# An antibody Fv against general stress protein CsbD

The binder covers a surface of CsbD, a general stress protein from Chitinophagaceae, formed by two helical stretches, their connecting loop and a loop nearer the N-terminus.

Target: MTNENVKPATAPTPFKVKGDWSIQSDKLKAKFPTLTDDDLKFETGKEAELLGKVGKRLNKNLLETTAILEKEIY

Starting design: VH: QVQLVQSGAEVKKPGSSVKVSCKASGGTFRDFIISWVRQAPGQGLEWMGGIVRLIDLINYAQKFQGRVTITADESTSTAYMELSSLRSEDTAVYYCARADVSDHSYAMHVWGKGTTVTVSS VL: QSVLTQPPSVSAAPGQKVTISCSGSSSNIGGNSVSWYQQLPGTAPKLLIYDNNKRPSGIPDRFSGSKSGTSATLGITGLQTGDEADYYCGTDLGYNGADSVFGGGTKLTVL

All structures here are predicted, and every outcome rests on scoring those models rather than on measurement. Numbering is sequential along each chain. Binder residues carry VH or VL, and all others are the target's. Each mutant is built on and compared with the baseline, the best design so far.

## CDR-H3 and neighbouring loops

Q: VH Ser102 hydrogen-bonds through its backbone to Asn61. What does VH Ser102→Ala do?

A: It ranks about level, so the baseline stays. The bond survives, suggesting that the hydroxyl is dispensable.

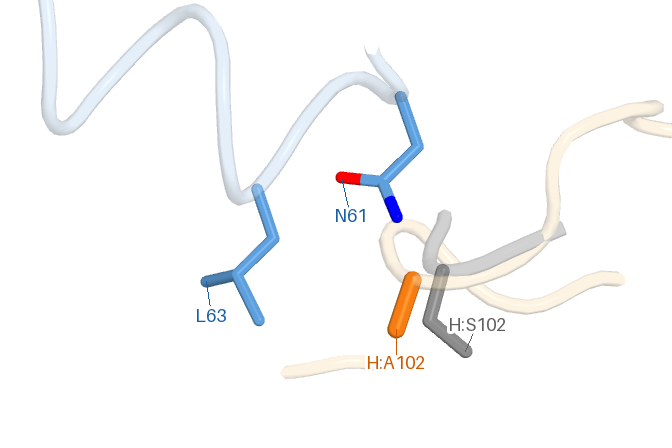
VH Ser102→Ala, with the old side chain gray, the new one orange, and target Asn61 and Leu63 blue. Each close-up shows one of several predicted models, with close polar atoms joined by dashes; the discussion ignores those that don't recur across predictions.

Q: VH Ile55 lies against Ala48 and Leu51, and VH Asp56 against Pro14. VH Val101 touches Leu62 and makes backbone-to-backbone hydrogen bonds with Leu62 and Leu63. How does VH Ile55→Val + VH Asp56→Gly + VH Val101→Arg fare?

A: It ranks lower and cannot be placed reliably. Reduced packing or arginine's bulk could be responsible.

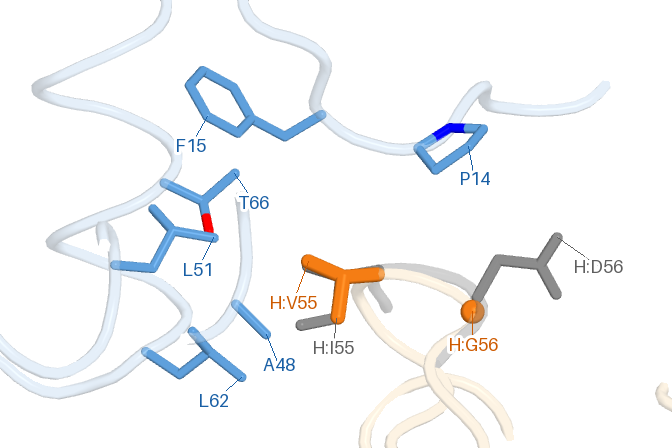
VH Ile55→Val + VH Asp56→Gly, overlaid on the baseline pose near target Pro14, Ala48 and Leu51.

Q: VH Val101 and VL Tyr95 touch Leu62, VH His104 meets Lys60, and VL Asn96 grazes Ala48 and Glu49. What about VH Val101→Ile + VH His104→Asn + VL Tyr95→Gly + VL Asn96→Glu?

A: This is a predicted loss. The docking is uncertain, and no single change can be blamed.

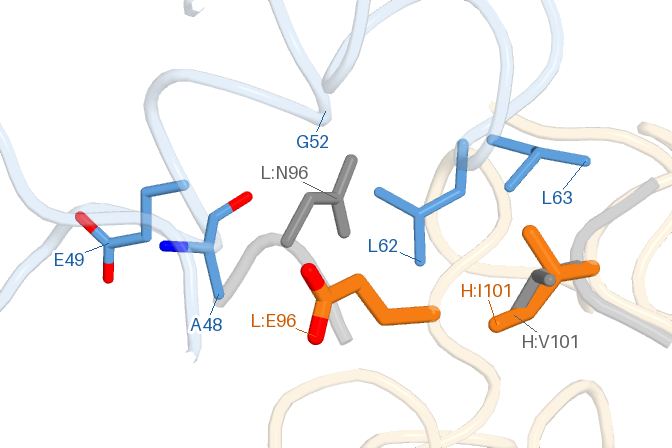
VH Val101→Ile + VL Asn96→Glu, overlaid on the baseline pose near target Glu49 and Leu62.

Q: What does VH Val101→Trp do alone, where valine pairs with the backbone of Leu62 and Leu63?

A: It is inferior by the score, with no dependable placement. The indole ring is probably too large where the backbones approach so closely.

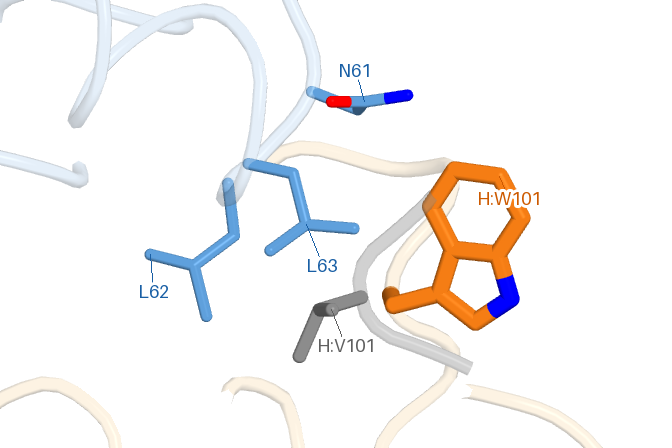
VH Val101→Trp beside target Asn61, Leu62 and Leu63.

Q: VH His109 makes no consistent contact with the target. Does VH His109→Tyr matter?

A: The ranking is essentially unchanged, and histidine stays. Tyrosine likewise finds no lasting partner.

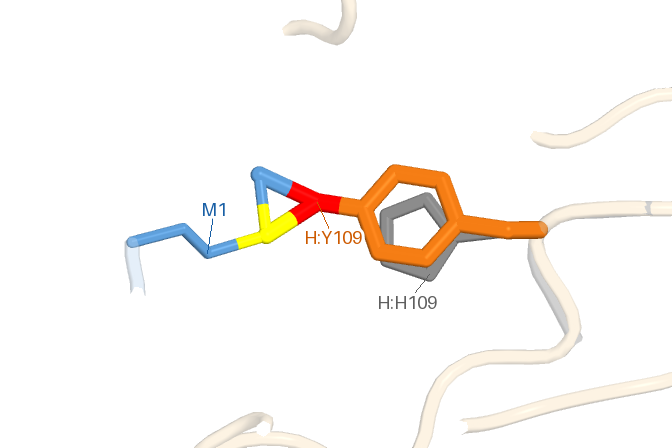
VH His109→Tyr and target Met1, with the old binder overlaid on the new pose.

Q: VH Asp31 has no regular partner, VH Val101 bonds to Leu62 and Leu63, and VH His104 rests on Lys60. What follows VH Asp31→Trp + VH Val101→Ser + VH His104→Lys?

A: The mutant ranks higher and becomes the baseline. Tryptophan covers Leu63, serine keeps the backbone pairing, and lysine hydrogen-bonds to the Asn59 backbone. Both nonpolar burial and the new bond may help, though their shares are unknown.

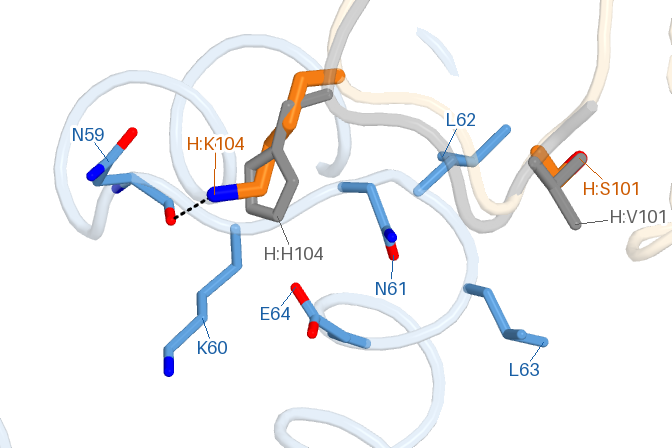
VH Val101→Ser + VH His104→Lys beside target Asn59, Leu62 and Leu63.

Q: VH Ser101 pairs with Leu62 and Leu63, VH Ser102 bonds to Asn61 and touches Leu63, and VH Tyr106 hydrogen-bonds to the Leu62 backbone. How does VH Ser101→Asn + VH Ser102→Arg + VH Tyr106→Phe compare?

A: It is far inferior by the score, with no trustworthy pose. Phenylalanine lacks tyrosine's bonding hydroxyl, and the other, enlarged side chains may crowd the backbone pairing.

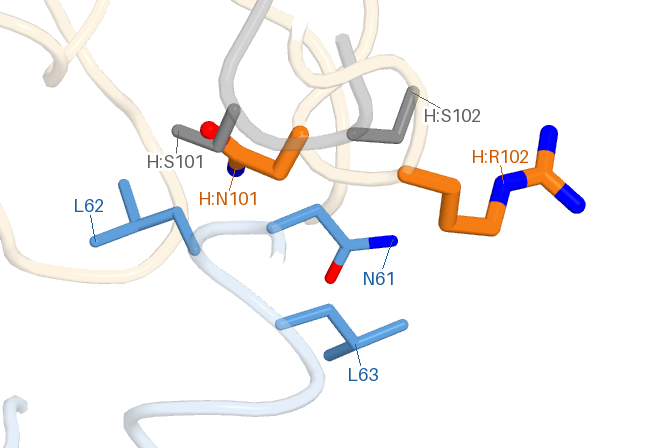
VH Ser101→Asn + VH Ser102→Arg beside target Asn61, Leu62 and Leu63.

Q: VH Leu54 and VH Ser101 both meet Leu62 and Leu63, while VH Lys104 bonds to Asn59. What comes of VH Leu54→Ile + VH Ser101→Leu + VH Lys104→Pro?

A: A large predicted loss follows, and the placement is unresolved. Proline cannot make lysine's bond and may bend the loop, but the other changes could also fit poorly.

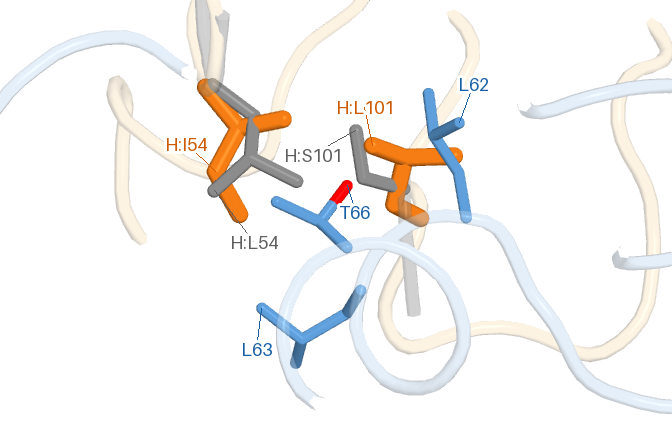
VH Leu54→Ile + VH Ser101→Leu, overlaid on the baseline pose near target Leu62, Leu63 and Thr66.

Q: VH Ser101 holds the backbone pairing, VH Asp103 brushes Asn61, and VL Asn96 brushes Glu49. What about VH Ser101→Ile + VH Asp103→Ser + VL Asn96→Phe?

A: It ranks lower. Isoleucine keeps the pairing and adds packing against Leu63, serine still brushes Asn61, and phenylalanine reaches Ala48, Leu51, Gly52 and Leu62. These richer contacts do not explain the loss.

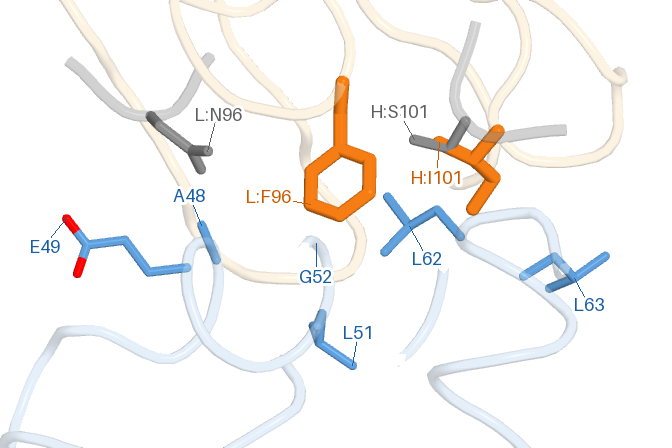
VH Ser101→Ile + VL Asn96→Phe beside target Ala48, Leu51, Leu62 and Leu63.

## CDR-H2 and the target's helices

Q: VH Ile55 sits against Ala48 and Leu51. What does VH Ile55→Leu do?

A: It brings a predicted gain and is carried forward. Leucine keeps both partners and reaches Leu62, which VL Tyr95 also regains, while VH Leu57 eases off Ala48. Branching farther from the backbone probably fits better between the helices.

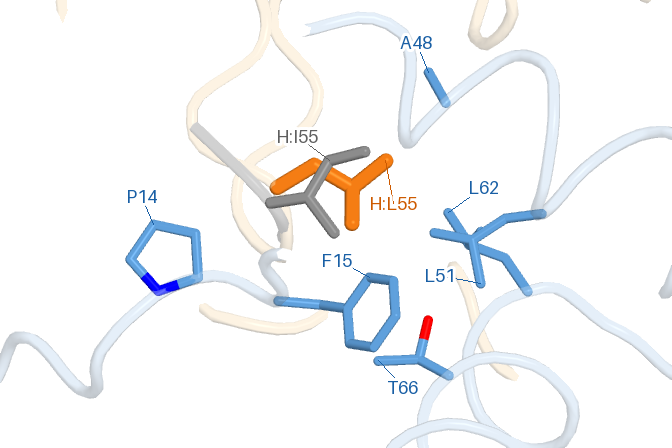
VH Ile55→Leu among target Ala48, Leu51 and Leu62.

Q: VH Arg30 touches Pro12, VH Leu55 spans Ala48, Leu51 and Leu62, and VH Leu57 grazes Ala48. How does VH Arg30→Glu + VH Leu55→Asp + VH Leu57→Gln fare?

A: It ranks far lower, without a credible docking. Burying aspartate's charge in a nonpolar patch is a likely cause, though it is not tested alone.

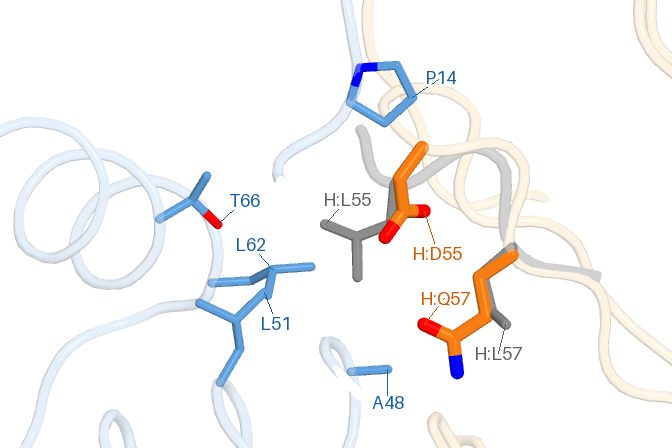
VH Leu55→Asp + VH Leu57→Gln, overlaid on the baseline pose near target Ala48, Leu51 and Leu62.

Q: VH Leu54 nestles against Leu62, Leu63 and Thr66. What happens with VH Leu54→Ala?

A: The predicted loss is large, and the pose becomes uncertain. A methyl group is presumably too short to cover those leucines.

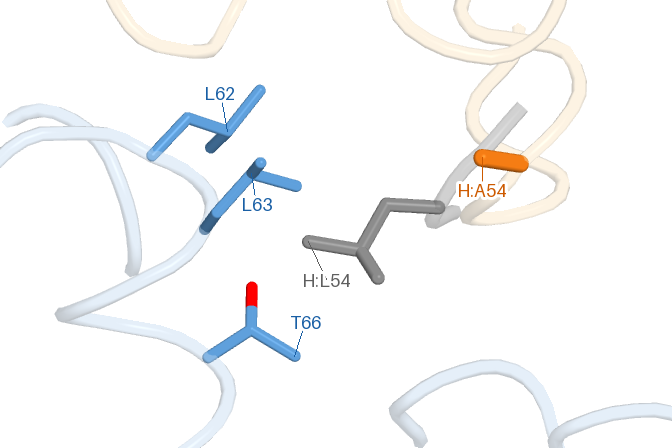
VH Leu54→Ala beside target Leu62, Leu63 and Thr66.

Q: And VH Leu54→Asn, facing the same residues?

A: This too ranks far lower. The binder shifts, with asparagine hydrogen-bonding to Thr66 and pairing backbones with Phe15. VH Arg30 gains a salt bridge to Glu70, but VH Leu55 loses Leu62. The polar bonds apparently cannot replace hydrophobic packing.

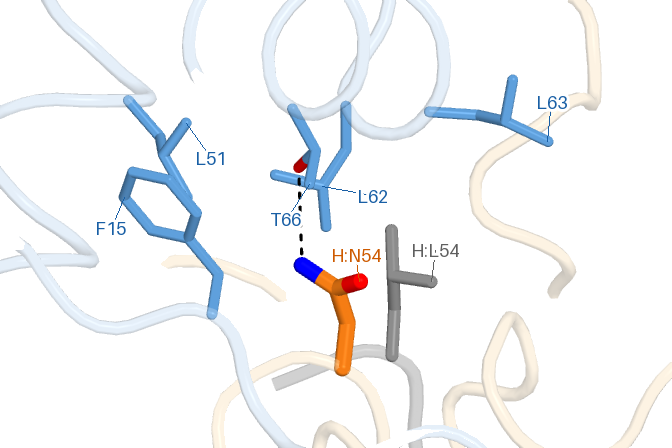
VH Leu54→Asn among target Phe15, Leu62, Leu63 and Thr66.

Q: With VH Leu55 touching Ala48, Leu51 and Leu62, how does VH Leu55→Val compare?

A: It is inferior by the score. Valine meets Phe15 and Ala48 but neither target leucine, and VH Ser101 loses its packing against Leu62. The side chain seems too short.

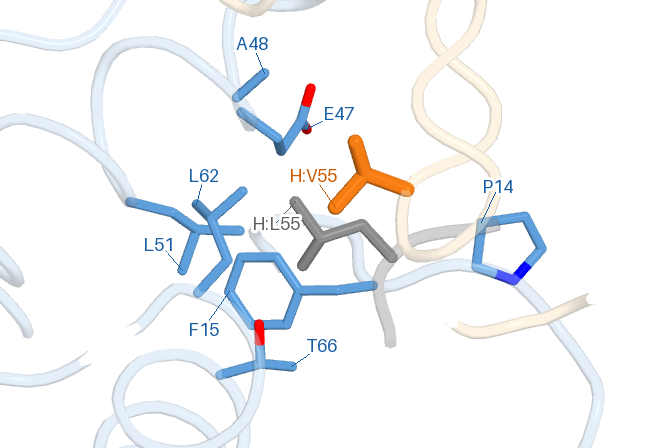
VH Leu55→Val among target Phe15, Ala48, Leu51 and Leu62.

## The VL loops and their VH neighbours

Q: VL Tyr95 lies over Gly52 and Leu62. What does VL Tyr95→Gly do alone?

A: It is superior by the score and becomes the baseline. Glycine only skims Gly52 and Lys56, but the binder shifts, and VH Lys104 now hydrogen-bonds to Asn59 and lies against Asn59 and Asn61. Removing the ring may let CDR-H3 settle closer. The earlier loss involving this change may reflect its companions or the different baseline.

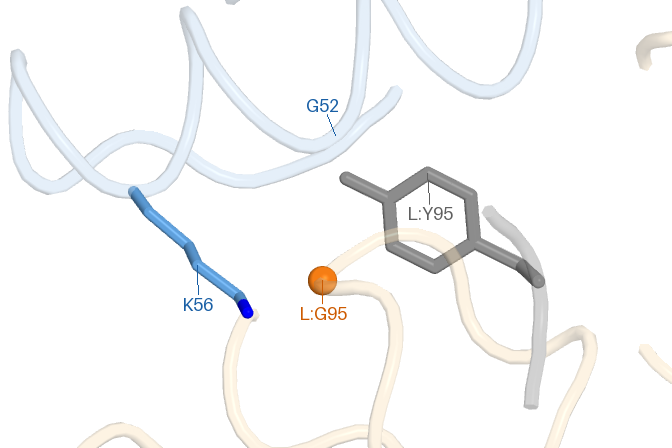
VL Tyr95→Gly near target Gly52 and Lys56, with the old binder overlaid on the new pose.

Q: VH Leu57 grazes Ala48, VH Ser102 bonds to Asn61, and VL Asp99 and VL Ser100 lack stable target contacts. What follows VH Leu57→Asn + VH Ser102→Lys + VL Asp99→Arg + VL Ser100→Gln?

A: The mutant ranks higher, and all its changes are kept. Asparagine rests on Ala48, the new lysine retains the backbone bond and touches Leu63, and VH Lys104 adds Lys60. The changed VL residues remain unengaged. The added packing may explain the gain, but no change is isolated.

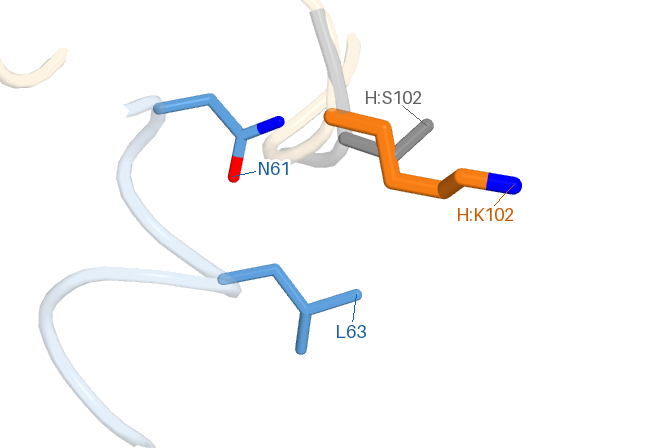
VH Ser102→Lys beside target Asn61 and Leu63.

Q: VH Leu55 contacts Ala48, Leu51 and Leu62, VH Lys104 bonds to Asn59 and lines its loop, and VL Asn32 hydrogen-bonds to Lys56. What about VH Leu55→Met + VH Lys104→Trp + VL Asn32→Asp?

A: The result is a large predicted loss. Methionine adds Phe15 and Glu47, aspartate forms a salt bridge with Lys56, and tryptophan keeps the loop packing but drops the Asn59 bond. That bond may matter, though the contacts hardly explain so steep a fall.

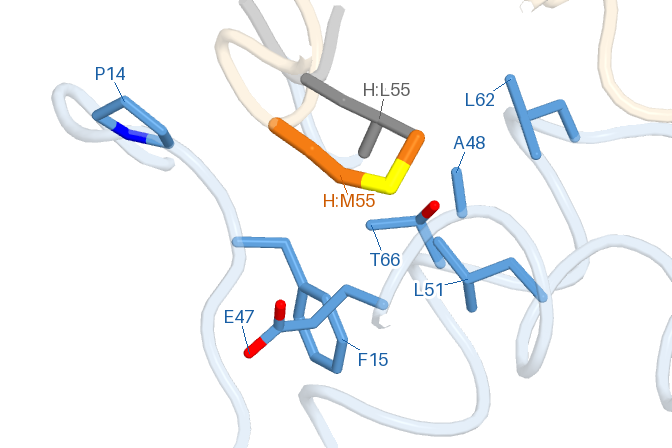
VH Leu55→Met among target Phe15, Glu47, Ala48, Leu51 and Leu62.

## The whole interface

The best design ranks far higher than the start and has a confidently predicted interface. It carries VH Asp31→Trp + VH Ile55→Leu + VH Leu57→Asn + VH Val101→Ser + VH Ser102→Lys + VH His104→Lys + VL Tyr95→Gly + VL Asp99→Arg + VL Ser100→Gln.

Final design: VH: QVQLVQSGAEVKKPGSSVKVSCKASGGTFRWFIISWVRQAPGQGLEWMGGIVRLLDNINYAQKFQGRVTITADESTSTAYMELSSLRSEDTAVYYCARADSKDKSYAMHVWGKGTTVTVSS VL: QSVLTQPPSVSAAPGQKVTISCSGSSSNIGGNSVSWYQQLPGTAPKLLIYDNNKRPSGIPDRFSGSKSGTSATLGITGLQTGDEADYYCGTDLGGNGARQVFGGGTKLTVL

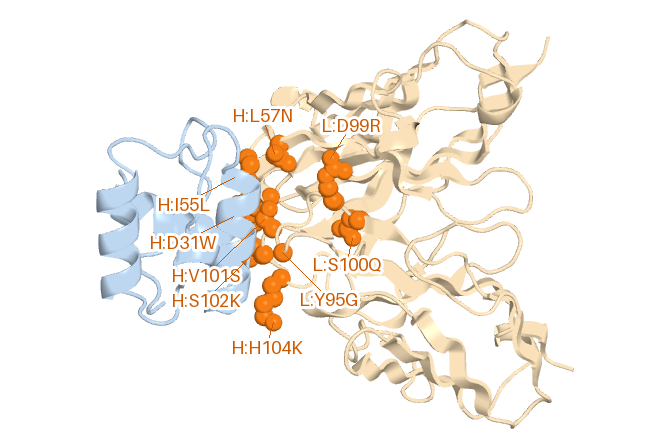
The final complex, with the target pale blue, the binder pale orange and side chains that differ from the start as orange spheres.

The predictions favor hydrophobic cover over the target's Ala48, Leu51, Leu62 and Leu63. Leucines at VH 54 and VH 55 have the clearest support, and VH Trp31 extends that cover. They also favor a small residue at VH 101 for backbone pairing, flanked by hydrogen bonds from the VH 102 backbone, VH Lys104 and VH Tyr106, although these side-chain preferences rest largely on combined changes. At VL 95, glycine outranks tyrosine when tested alone.

The models disfavor short or polar replacements at VH 54 and VH 55, and bulk at VH 101. Extra contacts, even salt bridges, do not by themselves ensure stronger predicted binding.